The target is deoxyuridine 5'-triphosphate nucleotidohydrolase (dUTPase), which hydrolyses dUTP to dUMP and pyrophosphate. The binder is a nanobody.

Target sequence: MSEENLELKVEKLSADAILPTRGTEQSVGLDLYSNVEATIKPHDRTAIETGIAVAIPRGYYGRVASRSGLSLKFGLEVGAGVIDPDYRGPLVVILYNHSNIEYKVTKGSRIAQLICEKCALPAIVEVAAGSFKSEKDLQTERGTKGFGSTGV

Starting nanobody: QVQLVESGGGLVQAGGSLRLACIASGRTLSLFWMAWFRQAPGKEREFVAAIILSGRYTYYGESVKGRFTISRDNAKNTVYLQMNRLKPEDTAVYFCAAKNILYSNPRNPNSYDFWGQGTQVTVSS

Modelled complex:
């Protein structure tokens, strides 16, 4: 199951959109490129279109993350950025500018990175009030008996 | 809070055209998606069209593709639906909808936070 070849299927919604790229073979993030010119005012945010849509593999979600250089040098930070695996709309990057200087986004520049992160989708089960009281039981845990359950 | 008010509905002969408008009011959040849905008597609400804030991406229900055009004028906080070559099957109450959430399915009515009261469109043969 975890040995399957993972693919990130990407559709260009604009002919001049740039596909995500990996900086090195070991980079966890895929660079995302702006498909627009934009200005982010000081202490404000702007939504920036990448011109692509993606299909995040099942068992994962897409996380849009800041690029460290933009954060350190220009005070830019990605907002939100959780992409469900069934989302097929345009990938848009929300960028905050925490600095006192406007930032001009140029078309074709790298504005963020995309990371496919493993995640679970657990069912939600309500338990009765007091169910997590200490007596826990637990935890104890540790004790001579505590380790059996750790799901090795 | 956001309020949506539709206008432009009415009676029209088959083959004719109508243009619906939906004006958003209230203090403004960015409305990343604005959309039109419709509901005919005895039927479930049907997706008609959606448009993203920038106007660059539009989506259409299969039954209206090629005949209807959605557009928006952000300066007026208004979204439009140009309906051409109308058919009796287009008869319905048309609802404007809007949401701020970006990464949710624009075709799914349950993802929309704000709804208008609807405007009746009746297409006679």
């Amino acid at each position: 199951m975890s040995e399957e070849n993972l693919e990130l299927k990407v559709e260009k919604l604009s002919a001049d959109a740039i596909l995500p790229t990996r900086g090195t073979e070991q980079s966890v993030g895929l660079d995302l490129y702006s498909n627009v010119e934009a200005t982010i005012k000081p202490h404000d945010r702007t939504a920036i279109e990448t011109g692509i849509a993606v299909a995040i593999p099942r068992g994962y979600y897409g996380r849009v993350a800041s690029r460290s250089g933009l954060s350190l040098k220009f005070g830019l930070e990605v907002g939100a950025g959780v992409i469900d695996p069934d989302y097929r709309g345009p990938l848009v990057v929300i960028l905050y500018n925490h600095s006192n200087i406007e930032y001009k986004v140029t078309k074709g520049s790298r504005i963020a990175q995309l990371i496919c992160e493993k995640c679970a989708l657990p069912a939600i089960v309500e338990v009765a009030a007091g169910s997590f009281k200490s007596e826990k039981d637990l935890q104890t845990e540790r004790g001579t008996k505590g380790f059996g359950s750790t799901g090795v | 809070q956001v309020q949506l008010v539709e206008s432009g509905g009415g009676l029209v002969q088959a083959g004719g055209s109508l243009r619906l408008a939906c004006i958003a009011s209230g203090r403004t959040l960015s409305l990343f998606w604005m959309a039109w849905f419709r509901q005919a008597p005895g039927k479930e609400r049907e997706f008609v069209a959606a448009i993203i804030l920038s106007g660059r991406y539009t989506y259409y229900g299969e039954s209206v593709k090629g005949r209807f055009t959605i557009s928006r004028d952000n300066a007026k906080n208004t979204v439009y639906l140009q309906m051409n070559r109308l058919k009796p099957e287009d008869t319905a109450v048309y609802f404007c909808a809007a949401k701020n959430i970006l990464y949710s399915n624009p075709r799914n009515p349950n993802s929309y936070d704000f709804w208008g009261q609807g405007t009746q469109v009746t297409v006679s043969s």

The site centres on the target loop from G81 to L91, which mixes hydrophobic residues, glycines and charged side chains. Target strands add A47, E49, V92 and I94, and other loops add L13 and N35. Numbering is sequential along each chain and follows no antibody scheme. All structures and binding effects here are computed, and none is measured.

## Mutant 1: L102E/Y103F

The double swap L102E/Y103F in CDR3 is predicted to boost binding. L102 rests against target V92, whereas E102 only grazes target Y87. F103 loses the tyrosine's hydrogen bond to the V92 backbone but keeps its packing on target G81, I83, Y87 and V92, adding V82 and a backbone-to-backbone hydrogen bond with D84.

Elsewhere, binder W33 gains target Y87 and G89, while binder S54 and R56 each lose a hydrogen bond. Neither swap can be credited alone. Both carry forward in the parent, the best design so far.

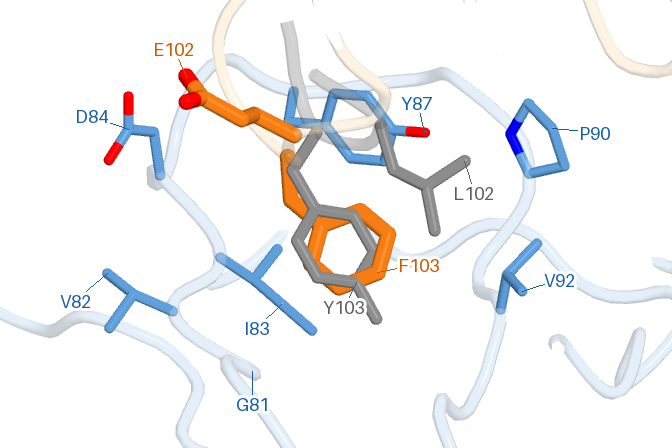
L102E/Y103F is shown with old side chains in gray, new ones in orange, and target residues including I83, D84, Y87 and V92 in blue. The close-ups each come from a single predicted structure, whose polar contacts are dashed; the text counts only contacts that most of the models share.

## Mutant 2: S104D

With S104D in CDR3, the modelled interface deteriorates sharply. The serine lightly brushes target D84 and Y87, and the mutant cannot be placed reliably. Repulsion between the new carboxylate and D84 is a plausible cause.

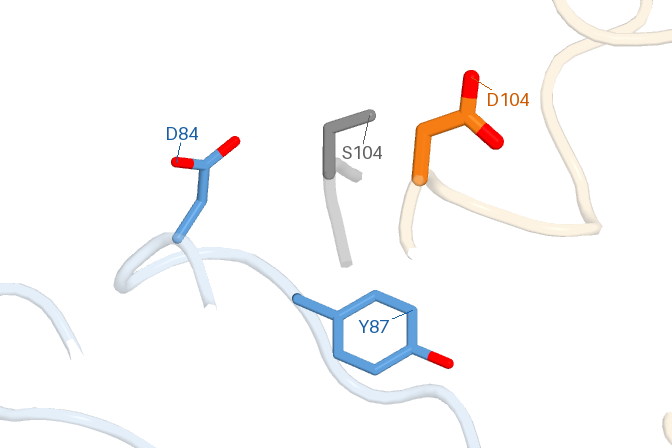
S104D appears beside target D84 and Y87.

## Mutant 3: R56S

The CDR2 swap R56S is far inferior by the score. The parent's arginine lies against target E49 and forms a salt bridge with it. Serine has neither the reach nor the charge, which may explain why no dependable binding geometry emerges.

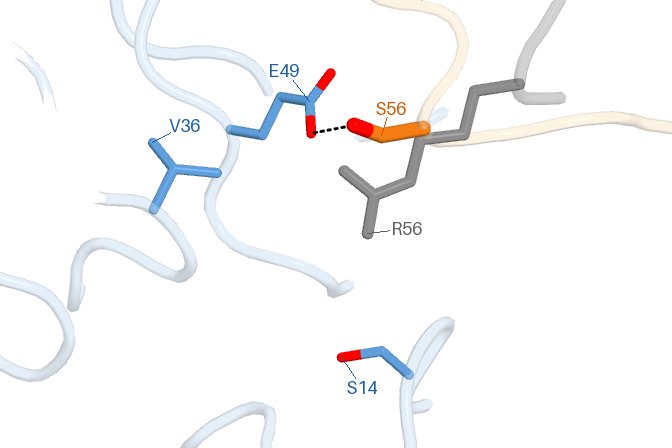
R56S is drawn with target S14, V36 and E49.

## Mutant 4: R56V

For R56V, the predicted effect is strongly negative. Again the nanobody's placement is uncertain. A small hydrophobic residue serves no better than a small polar one, suggesting that the charge pairing with target E49 matters.

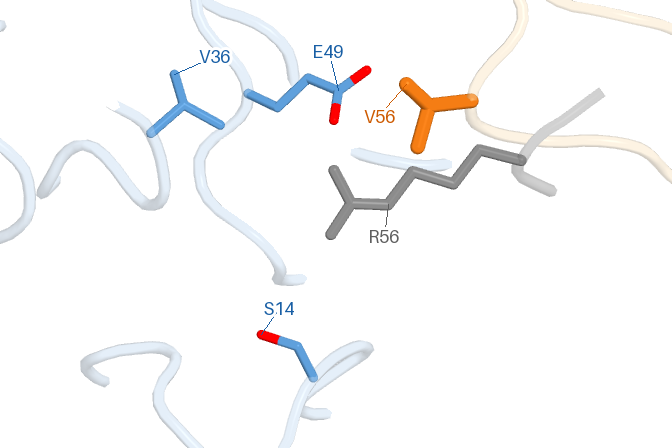
Target S14, V36 and E49 accompany R56V.

## Mutant 5: F103I

F103I makes the modelled interaction much weaker. The phenyl ring touches target G81, V82, I83, Y87 and V92, but isoleucine yields no trustworthy complex to compare. Hydrophobicity alone seems insufficient, and branching next to the backbone may fit poorly here.

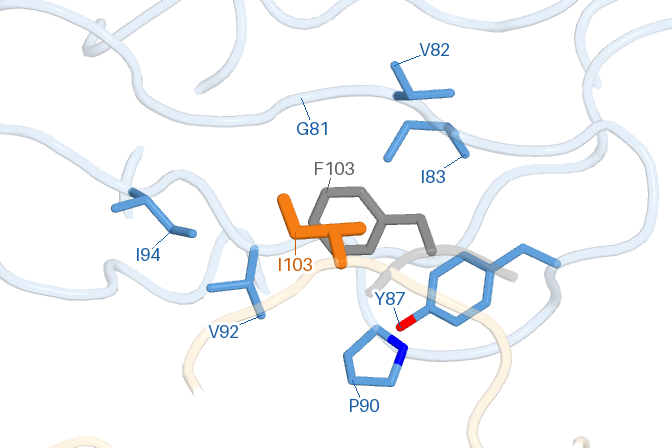
F103I is shown among target residues including G81, V82, I83, Y87 and V92.

## Mutant 6: P106F

The modelled interface improves with P106F in CDR3. Proline hardly reaches target Y87, while phenylalanine lies against both Y87 and G89. Glycine leaves the backbone exposed, so a broad ring probably covers this patch well. The swap joins the parent.

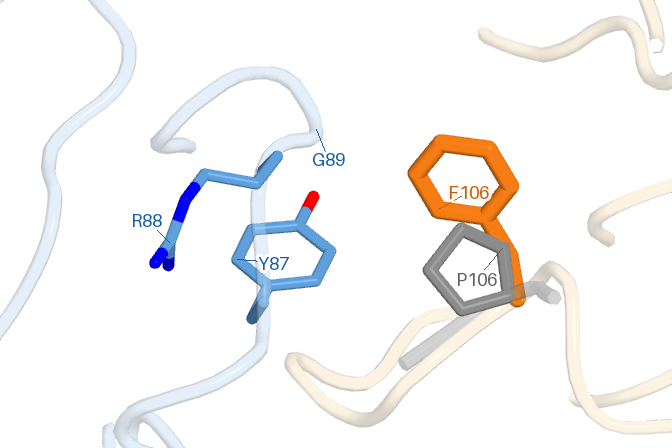
P106F appears with target Y87, R88 and G89.

## Mutant 7: F103A

F103A leaves predicted binding about level. Alanine retains target I83, Y87 and the backbone hydrogen bond to D84, but gives up G81, V82 and V92. Other contacts shift: binder F32 reaches V92, binder S54 and R56 regain hydrogen bonds to target E49 and N35, and binder L53 and R56 lose some packing.

The gains may offset the missing ring. Since alanine is tolerated, isoleucine's problem in the earlier parent is more likely shape than lost bulk. The parent keeps F103.

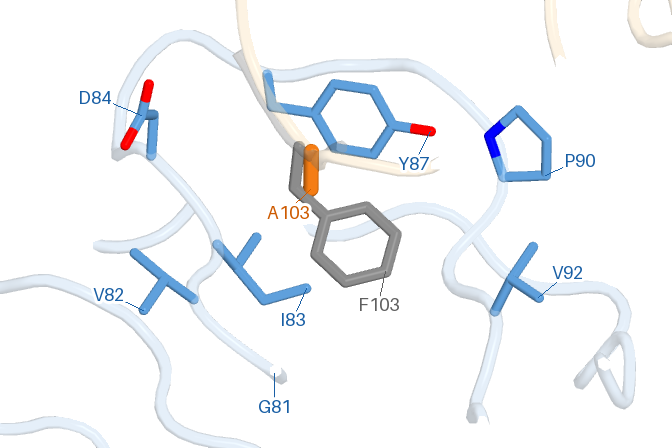
F103A is drawn with target residues including I83, D84, Y87 and V92.

## Mutant 8: F106L

F106L is predicted to diminish binding. Leucine still meets target Y87 but misses G89. Binder W33 also loses G89, and binder L53 loses target P90. A flat ring appears to suit this surface better than a branched aliphatic group, and F106 stays.

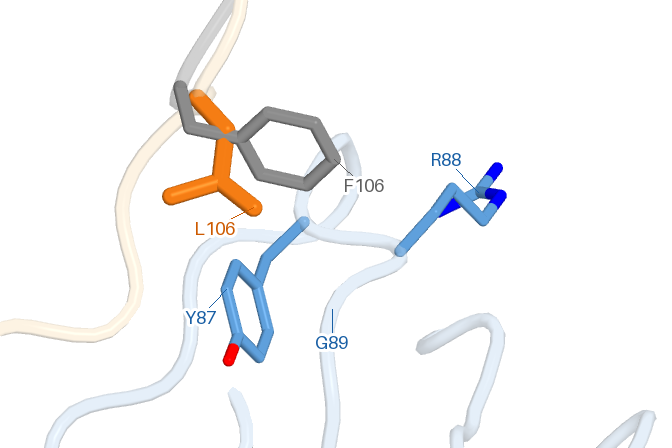
F106L is shown next to target Y87, R88 and G89.

## Mutant 9: F103M

With F103M, the modelled interaction gets stronger. Methionine preserves packing against target G81, V82, I83 and Y87 and the backbone bond to D84, while exchanging V92 for L91. Binder R56 recovers its hydrogen bond to target N35.

A flexible, unbranched chain may follow this loop more closely than a ring, fill more space than alanine and avoid isoleucine's crowding near the backbone. This mutant becomes the parent.

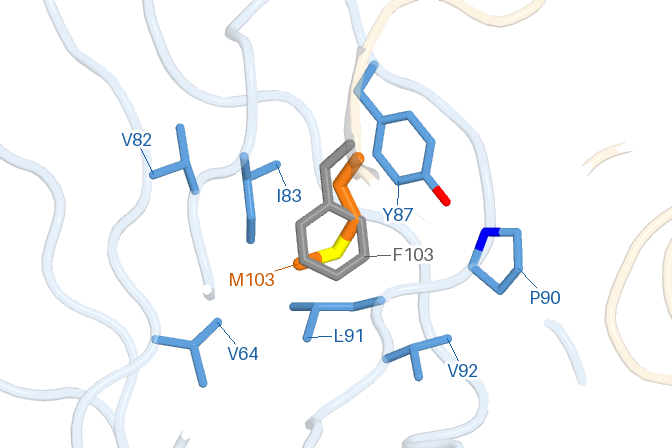
F103M appears among target residues including V82, I83, Y87, L91 and V92.

## Mutant 10: Y57T

Y57T in CDR2 has a large negative predicted effect. Tyrosine spans target L13 and P90 and hydrogen-bonds to E49, whereas threonine keeps only L13. The salt bridge from binder R56 to E49 also disappears, and binder R27 comes near the like charge of target R45. Removing the ring seems to unsettle the wider interface, despite some new packing by binder I52 and L53.

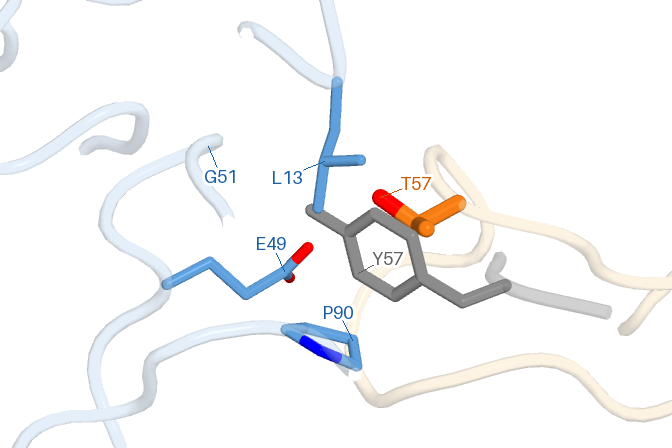
Y57T is drawn with target L13, E49, G51 and P90.

## Mutant 11: Y57W

By the score, Y57W roughly ties with the parent. Tryptophan keeps target L13 and P90, adds packing against E49 and G51, and hydrogen-bonds to the L13 backbone instead of E49. Binder S54 picks up a bond to E49, while binder L53 loses E49 and P90. Either large aromatic residue appears adequate, and the parent retains Y57.

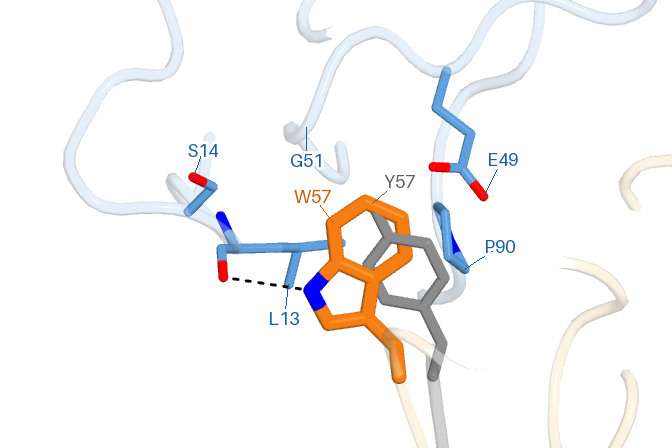
Y57W is shown with target L13, S14, E49, G51 and P90.

## Mutant 12: N105S/F106G

The CDR3 pair N105S/F106G is predicted to diminish binding greatly. Asparagine touches and hydrogen-bonds to target D86, but serine only skims D86 and Y87. Glycine makes no lasting contact where F106 covered target Y87 and G89. Both losses could matter, and their shares cannot be separated.

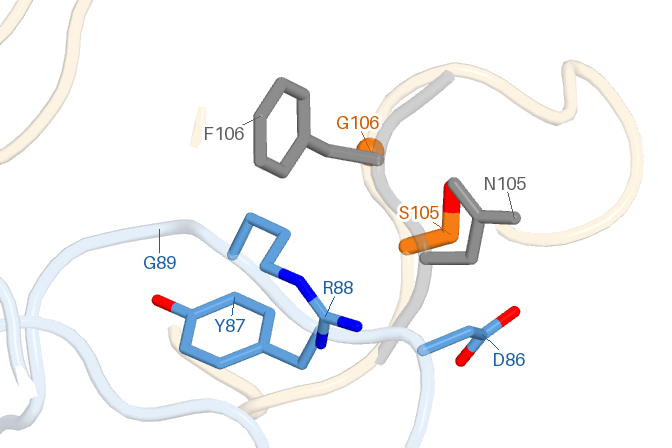
N105S/F106G appears alongside target D86, Y87, R88 and G89.

## Mutant 13: R56S

R56S, now made in the parent carrying M103 and F106, is inferior by the score. The salt bridge to target E49 and hydrogen bond to N35 give way to a faint touch on E49. Binder W33 also loses target G89 and P90, and binder I101 loses target V92. The penalty is milder than before, perhaps because the revised CDR3 helps hold the nanobody in place.

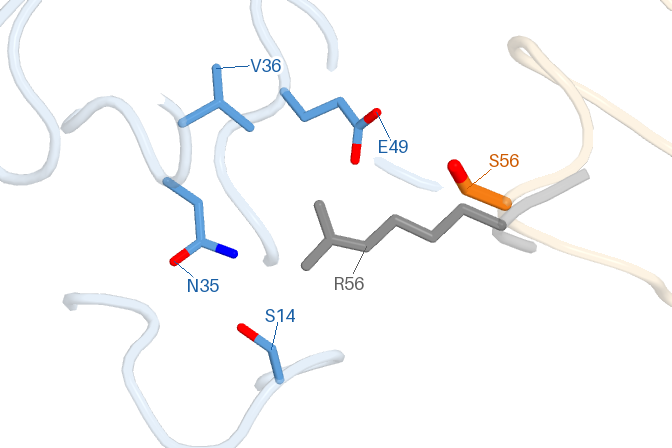
R56S is shown with target S14, N35, V36 and E49.

## Mutant 14: I101L

The predicted effect of I101L in CDR3 is neutral. Both isomers sit against target V92, suggesting that this hydrophobic contact tolerates either branching pattern. The swap is not carried forward.

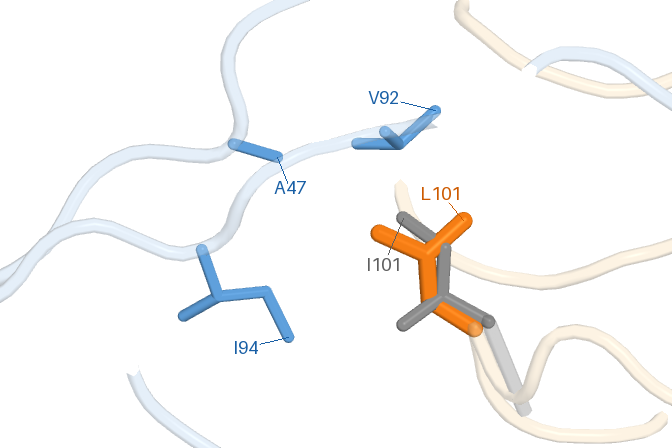
I101L is drawn near target A47, V92 and I94.

## Mutant 15: Y59L

The modelled interface deteriorates severely with Y59L in CDR2. Tyrosine rests on target P90, while leucine finds no stable partner. Binder L53 also loses P90, binder W33 loses target G89, and the hydrogen bond to target E49 passes from binder Y57 to S54. Aromatic rings often pack well against proline, and this one may also brace its neighbours.

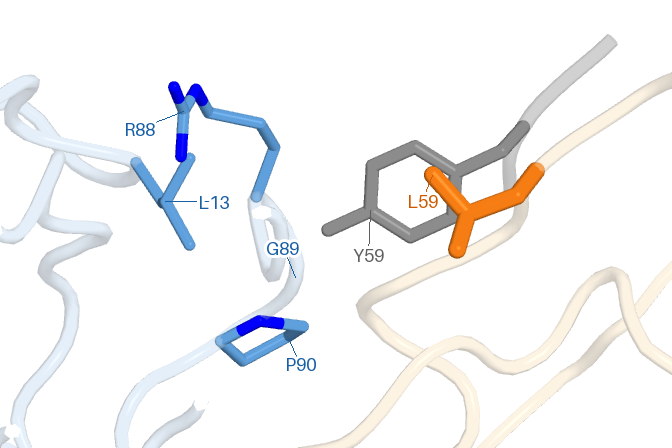
Y59L appears with target L13, R88, G89 and P90.

## Mutant 16: R56K

R56K leaves the modelled interaction essentially unchanged. Lysine maintains the packing and salt bridge with target E49 but drops the hydrogen bond to N35. Together with the serine and valine results, this suggests that a long, positive side chain matters more than that bond. The parent keeps R56.

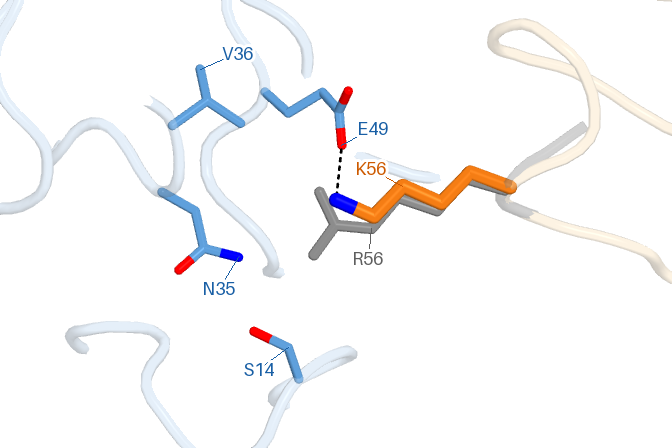
R56K is shown beside target S14, N35, V36 and E49.

## Final design and target preferences

Mutant 9 is the best overall. It differs from the start by L102E/Y103M/P106F, is far superior by the score and has a confidently predicted interface.

Final nanobody: QVQLVESGGGLVQAGGSLRLACIASGRTLSLFWMAWFRQAPGKEREFVAAIILSGRYTYYGESVKGRFTISRDNAKNTVYLQMNRLKPEDTAVYFCAAKNIEMSNFRNPNSYDFWGQGTQVTVSS

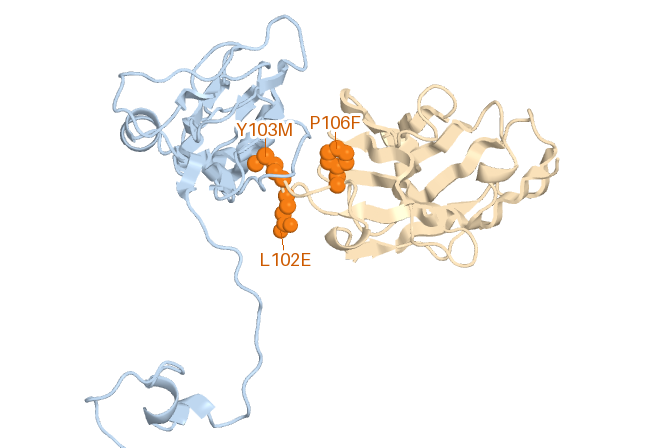
The whole final complex shows the target in pale blue, the binder in pale orange and the side chains changed by L102E/Y103M/P106F as orange spheres.

The predictions favor a binder that covers the target's G81 to L91 loop with hydrophobic and aromatic side chains and pairs a positive charge with target E49. In CDR3, they prefer methionine at 103, with its backbone bonded to target D84, and phenylalanine at 106 across target Y87 and G89. Position 101 accepts isoleucine or leucine. Binder N105, which bonds to target D86, and binder E102 are retained, though neither is tested alone.

In CDR2, the predictions favor arginine or lysine at 56, tyrosine or tryptophan at 57, and tyrosine at 59. The two rings join binder W33, I52 and L53 around target P90.

The predicted liabilities in the binder are short, uncharged residues at 56, loss of the ring at 57, 59 or 106, isoleucine at 103, and aspartate at 104 beside target D84.